Point mutations in a minibinder against LptA

The target is the lipopolysaccharide export system protein LptA from Sphaerotilaceae.

Target sequence: MPFMPSFRPLSLALALLAGLALWQPTPVQAERADRAKKLEIEADQFDHNDLTRVSVLTGNVVLTKGSLVIKADRVEVREGRDGFRTAVASGTGGRQATFRQKRDTPNEHIEGQADRLEYEERRDGVRFVNNAVVRLLRSGTAGDEITGNLITYDGTSEQFSVSGGPGRAGTAAGASGGRVRAVLAPREGTEAAEAARAAEAAASGTRR

Starting binder and first reference: DDNSVDFRPPDGSRFVIVMDPAFVRTTPDGTTTRVYTFRDSDGKTYTLTEVYKDDKIKFFLDGKEIPPN

Predicted structure:
């Protein structure tokens, strides 16, 4: 049953309303932290157990949160009573889980791999467990490489530590036995800040 | 297991899930509702709703009840 001949003004109004219903960002305050940190996971299968509050995702899993990307064959997400989640990523058949995240400094990335990755949402922290390798990459120049059985990366402070195993030790004031301090790129003033803001703007849904 | 559900898009396609804990609601009668949103590779969205009441769990896909695992 044809509803109406196409009047251009009417068609434009309907298209506008449909477009606006798709998505609405919150404009103000509580703002960037909540939006930029949504946890999205791409997978082939989702299994959830409500008694244990554990969700298992399988099949070439890609977990993203802002610029953080974890790839694995299997990701297990557990929700704590405080609402913060932890994610455990692992491979099968000898494959490892991988990690990548942009740093505040332009053209710097952290890449890592291990048999198991443990992401903690509350602290924005990642633990690389067993056969771990973490690399700092900068503009086509090889950066530091850390290896060990346990490497911890704090995404907020952008610092590394190696505990419970051998690793690459840095020389730094304040370093204690058994800890490795990551060498962070110097803050380059506004360029680093602008690049970080531009990356977040792009991640928050541009008009593209 | 009566307390679990698995989800796969009907056509076997991949999907994206947004893990947002804000979508848990409990009404005064003790009914707890949890909502998961999935988007497949074609952009089609699915809403999986878990309703817990009186020690029983029901699952709904786009409003239609489905059996648990």

All structures and outcomes here are computed predictions, and none has been tested by experiment.

Trial 1. Carrying Ser4→His + Phe15→Tyr, the binder is predicted to be impaired in binding relative to the reference. In the starting design, Ser4 rests against target Asn49. Phe15, on the binder's second strand, pairs its backbone with target Ala43 and packs against target Ala43 through Phe46 and Leu57. The variant cannot be placed reliably on the target. A tyrosine hydroxyl may fit poorly in such close surroundings, but either mutation could be responsible, and neither is kept.

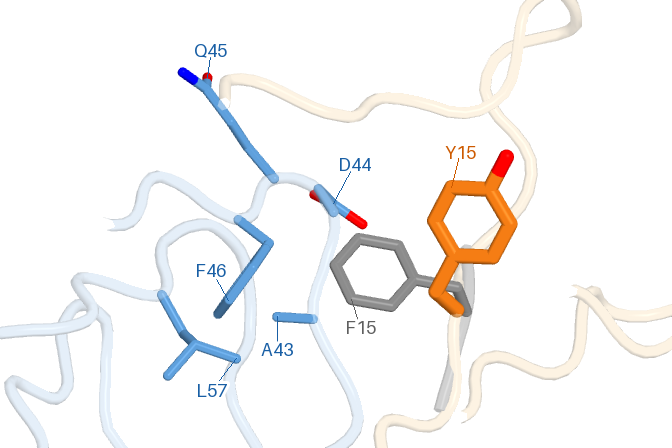
Phe15→Tyr, with the old side chain in gray, the new one in orange, and target Ala43, Asp44, Gln45, Phe46 and Leu57 in blue. Only one of the repeated predictions is pictured each time, with dashes for its possible hydrogen bonds; only those that persist from model to model count as bonds in the text.

Trial 2. The Asp6→Leu + Arg14→Met variant is expected to be less able to bind the target. Asp6, on the first strand, sits close to the like charge of target Asp47. Arg14, in a loop, forms salt bridges with target Glu42 and Asp44 and hydrogen bonds to the backbone of target Gly59 and Asn60. No dependable binding mode emerges for the variant. Methionine cannot supply those polar bonds, which plausibly outweighs any relief of repulsion at position 6, though the two effects are not separated. The reference stays.

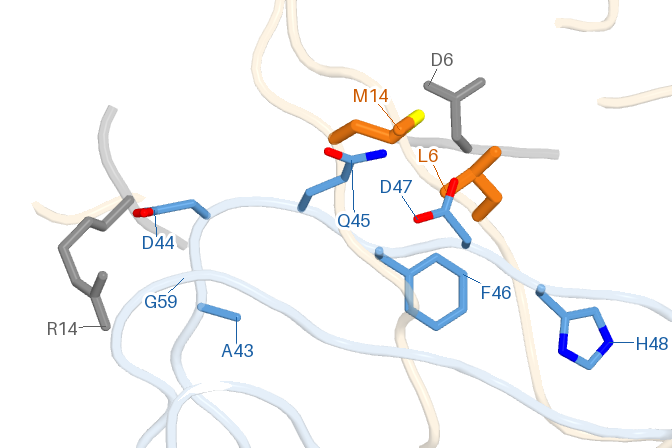
Asp6→Leu + Arg14→Met, laid onto the reference's pose, with target Ala43 through His48 and Gly59.

Trial 3. The binder bearing Tyr52→Arg is predicted to stick to the target far better than the reference. Tyr52, on the fifth strand, only grazes target Asp50, whereas arginine forms a salt bridge with it. The new charge also lies near target Arg53, but the attraction appears to prevail. Elsewhere, binder Ser4 gains a hydrogen bond to target Asn49, and binder Arg8 stops packing against target Gln45. This variant becomes the reference.

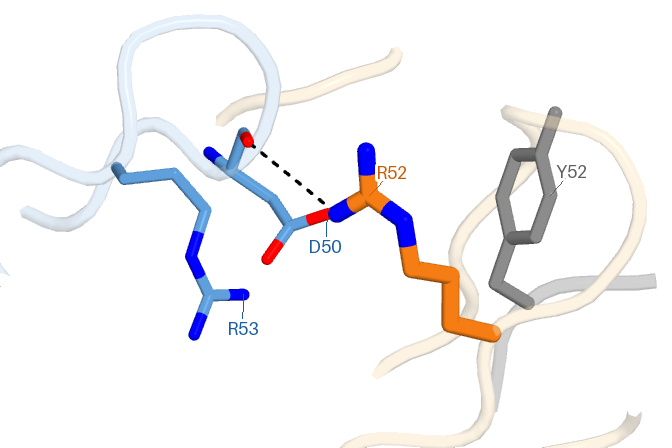
Tyr52→Arg with target Asp50 and Arg53.

Trial 4. Bearing Val5→Ile, the binder is modelled as binding much less strongly. Both residues make the same backbone hydrogen bond from the first strand to target His48, so the local contacts do not explain the loss. Farther off, the bond from binder Ser4 to target Asn49 disappears and binder Phe15 leaves target Leu57, while contacts form with target Gln45 and Arg85. The extra methyl group may shift how the binder sits. Val5 is retained.

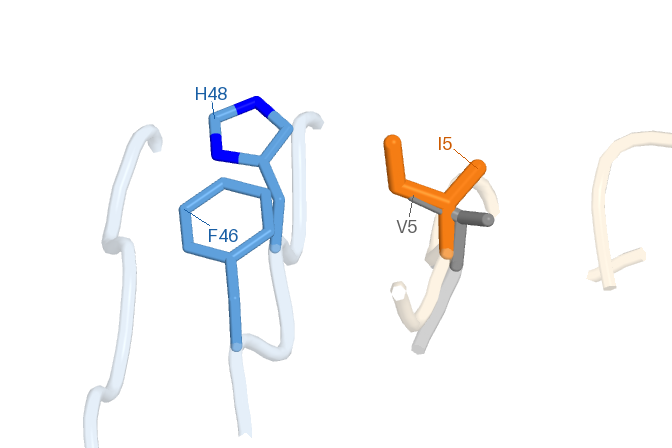
Val5→Ile with target Phe46 and His48.

Trial 5. For the Arg39→Ala variant, predicted binding deteriorates sharply. Arg39, on the fourth strand, has only marginal contact with target Glu40, yet the alanine variant has no trustworthy position on the target. So slight a contact hardly accounts for this. One possibility is that alanine, which favors strands less than arginine does, weakens the binder's own sheet. The mutation is dropped.

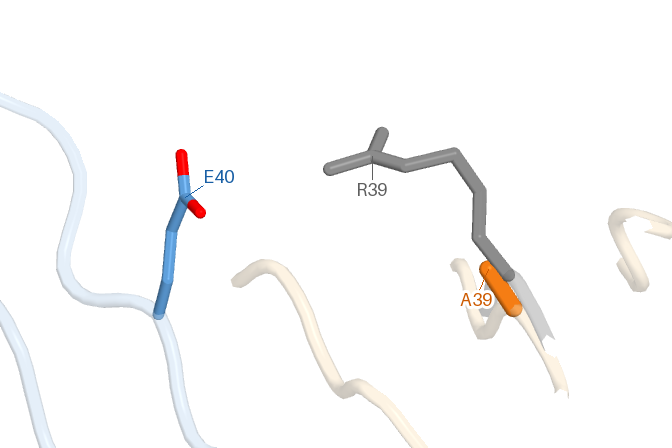
Arg39→Ala with target Glu40.

Trial 6. With Arg14→Tyr, the binder's computed binding is greatly impaired. Tyrosine still lies against target Glu42, but the salt bridges to target Glu42 and Asp44 are gone, as are the hydrogen bonds to the backbone of target Gly59 and Asn60. This single mutation supports the reading of trial 2: the acidic patch seems to need a positive side chain that can donate several hydrogen bonds. Arg14 stays.

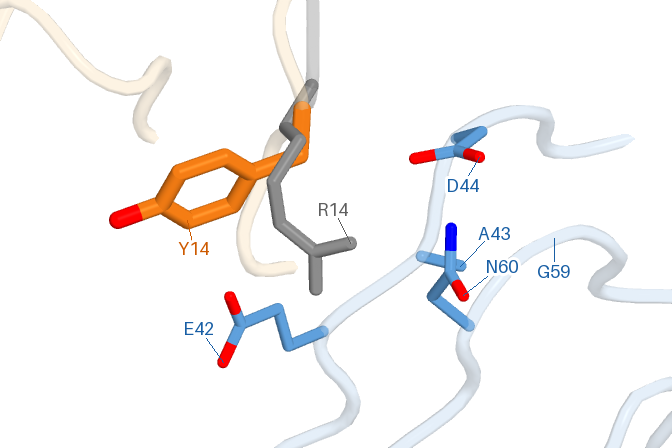
Arg14→Tyr with target Glu42, Ala43, Asp44, Gly59 and Asn60.

Trial 7. Asp20→Gln is predicted to leave the binder far less able to bind. Asp20, in the loop after the second strand, packs against target Lys38, while glutamine merely brushes target Lys38 and Arg85. The hydrogen bond from binder Ser4 to target Asn49 is also lost. Lysine and arginine are both basic, so a short, negative side chain probably suits this spot better than a longer, neutral one. The reference is unchanged.

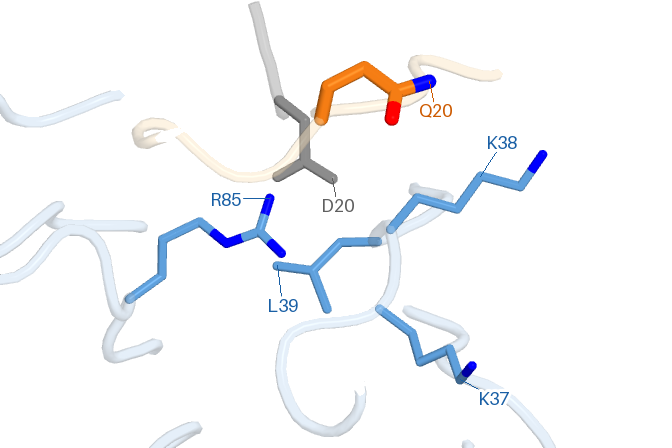
Asp20→Gln with target Lys37, Lys38, Leu39 and Arg85.

Trial 8. The binder bearing Asp6→Ser is expected to hold the target far better than the reference does. Where aspartate pressed its negative charge against target Asp47, serine makes a hydrogen bond, so a likely repulsion gives way to an attraction. Two other hydrogen bonds appear, from binder Asp20 to the backbone of target Leu39 and from binder Tyr36 to target Arg53. Ser6 joins Arg52 in the new reference.

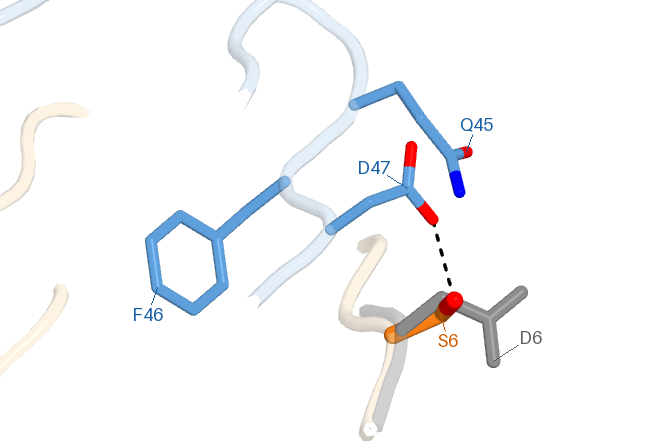
Asp6→Ser with target Gln45, Phe46 and Asp47.

Trial 9. Bearing Phe15→Trp + Asp20→Glu, the binder is predicted to bind much more weakly. In the reference, Phe15 fits against target Ala43 through Phe46, and Asp20 now combines contacts to target Lys38 and Leu39 with a salt bridge to target Arg85. The variant's placement is too uncertain to show new contacts. Each mutation preserves chemical character while adding size, which suggests that fit matters at one or both sites. Neither is kept.

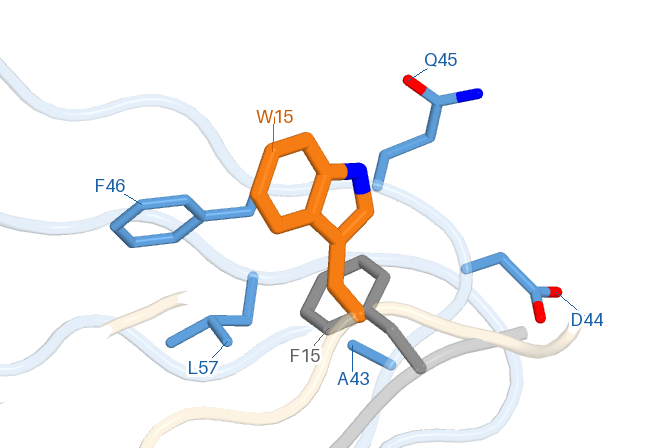
Phe15→Trp with target Ala43, Asp44, Gln45, Phe46 and Leu57.

Trial 10. For the Arg39→Val + Glu50→Ile variant, modelled binding improves. Binder position 39 has no consistent target contact before or after. Glu50, on the fifth strand, hydrogen bonds to target His48 and forms a salt bridge with target Arg53, but also crowds the like charge of target Asp50. Isoleucine gives up those bonds and keeps the packing against target Asp50 without the repulsion. Valine favors strands and may support the sheet better than the alanine of trial 5. Neither mutation can be credited alone, and both enter the reference.

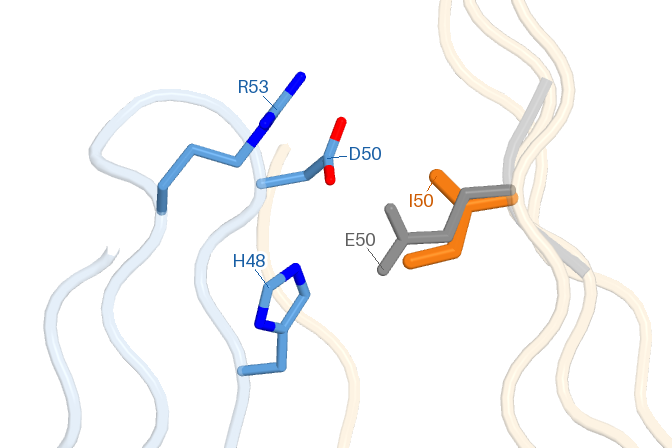
Glu50→Ile with target His48, Asp50 and Arg53.

Trial 11. Carrying Ser6→Met + Val18→His, the binder is about unchanged in predicted binding. Methionine trades the hydrogen bond to target Asp47 for packing against target Gln45 and Asp47. On the second strand, histidine loses valine's contact with target Lys38 but adds a hydrogen bond to target Glu40. The effects may cancel, or position 6 may chiefly need to be free of negative charge. The reference keeps Ser6 and Val18.

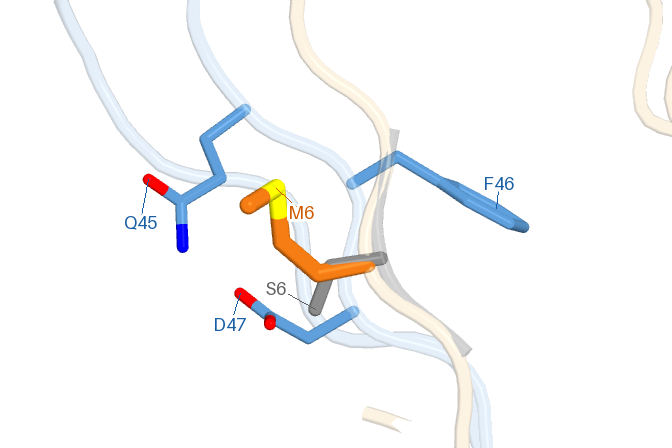
Ser6→Met with target Gln45, Phe46 and Asp47.

Trial 12. Leu48→Ala is expected to make the binder much less able to bind. Leu48, on the fifth strand, lightly touches target Phe46, and alanine makes no lasting target contact. Binder Val18 also loses its packing against target Glu40. These changes seem too small for the outcome, so leucine may matter mainly by supporting the binder's own hydrophobic packing beside the interface. It is retained.

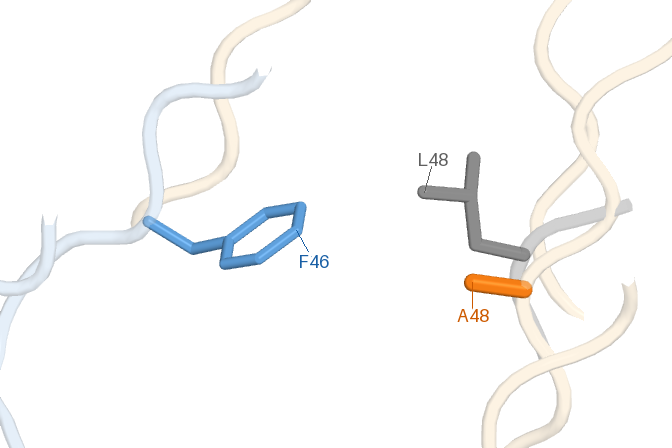
Leu48→Ala with target Phe46.

Trial 13. The binder bearing Phe38→Glu is predicted to stick far worse than the reference. Phe38, on the fourth strand, packs against target Phe46, as do binder Phe7 and Ile17. No reliable complex is obtained with glutamate. The likely cause is the cost of burying a charge in this hydrophobic cluster, and the mutation is dropped.

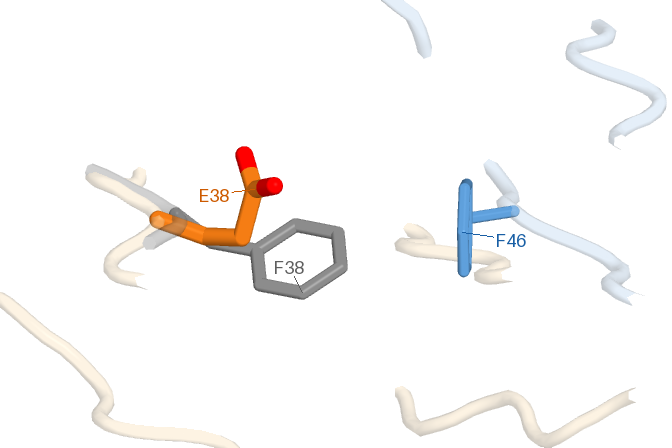
Phe38→Glu, laid onto the reference's pose, with target Phe46.

Trial 14. Bearing Phe38→Ile, the binder binds with about the same computed strength. Isoleucine does not maintain the contact with target Phe46, and binder Phe15, Ile17 and Arg34 lose contacts with target Leu57, Ile41 and Glu79, respectively. Binder Arg52, perhaps in compensation, gains contacts with target Leu51 and the backbone of target Asp50. Read with trial 13, this suggests that position 38 needs hydrophobicity more than an aromatic ring. The reference keeps Phe38.

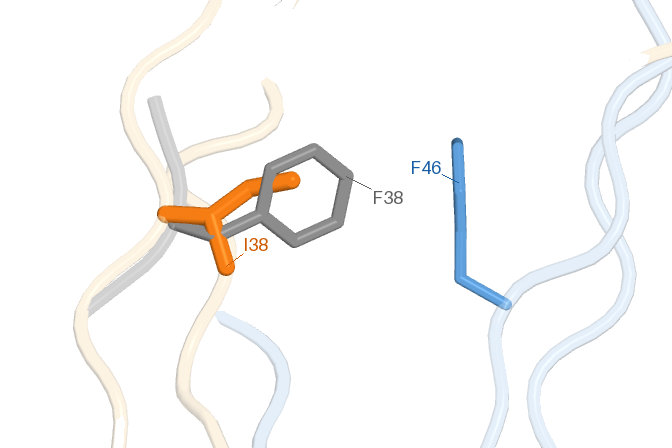
Phe38→Ile with target Phe46.

Trial 15. For the Asp20→Phe variant, binding is predicted to deteriorate. Phenylalanine still packs against target Lys38, and its backbone hydrogen bonds to target Arg85. However, it loses the salt bridge to that arginine and the hydrogen bond to the backbone of target Leu39. As with glutamine, a larger neutral residue seems a poor substitute for aspartate in these basic surroundings. Asp20 stays.

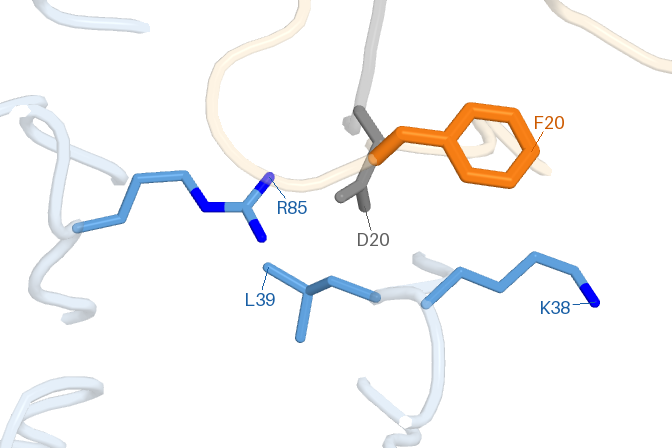
Asp20→Phe with target Lys38, Leu39 and Arg85.

The best design overall is the reference from trial 10, which carries Asp6→Ser + Arg39→Val + Glu50→Ile + Tyr52→Arg. It is predicted to bind far better than the start, and its interface is modelled with confidence.

Final sequence: DDNSVSFRPPDGSRFVIVMDPAFVRTTPDGTTTRVYTFVDSDGKTYTLTIVRKDDKIKFFLDGKEIPPN

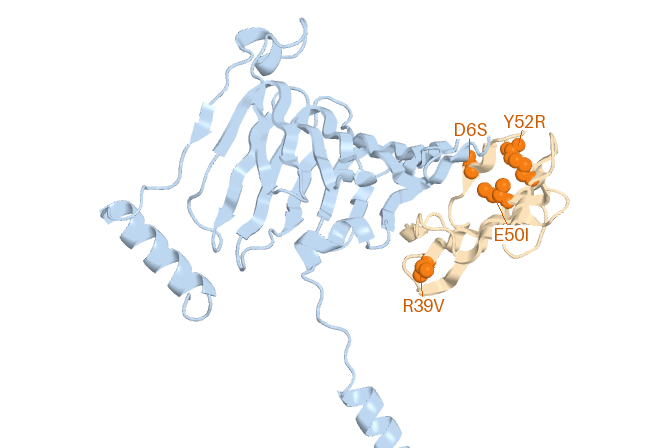
The final complex, with the target in pale blue, the binder in pale orange and the side chains that differ from the start as orange spheres.

The predictions favor a binder that pairs its backbone along target Leu39 to Asp50, here through binder residues 3, 5, 7, 15, 17 and 19. Hydrophobic side chains build on that pairing: binder Phe7, Phe15, Ile17 and Phe38 gather around target Phe46, and binder Met19 meets target Leu39, Ile41 and Val77. Isoleucine also serves at binder position 38.

Around this core, the predictions favor complementary charges: binder Arg14 against target Glu42 and Asp44, binder Asp20 beside target Lys38 and Arg85, and binder Arg52 against target Asp50. They prefer an uncharged residue such as serine at binder position 6, facing target Asp47. Isoleucine at binder position 50 is favored too, though it is tested only together with Val39.

On the binder, the predictions argue against placing acids next to the target's acids, burying a charge at position 38, or replacing Arg14 or Asp20. Larger rings at position 15 are suspect, although they appear only in double mutants. Isoleucine at position 5 and alanine at 39 or 48 are also disfavored, so even side chains with little direct target contact can matter greatly to predicted binding.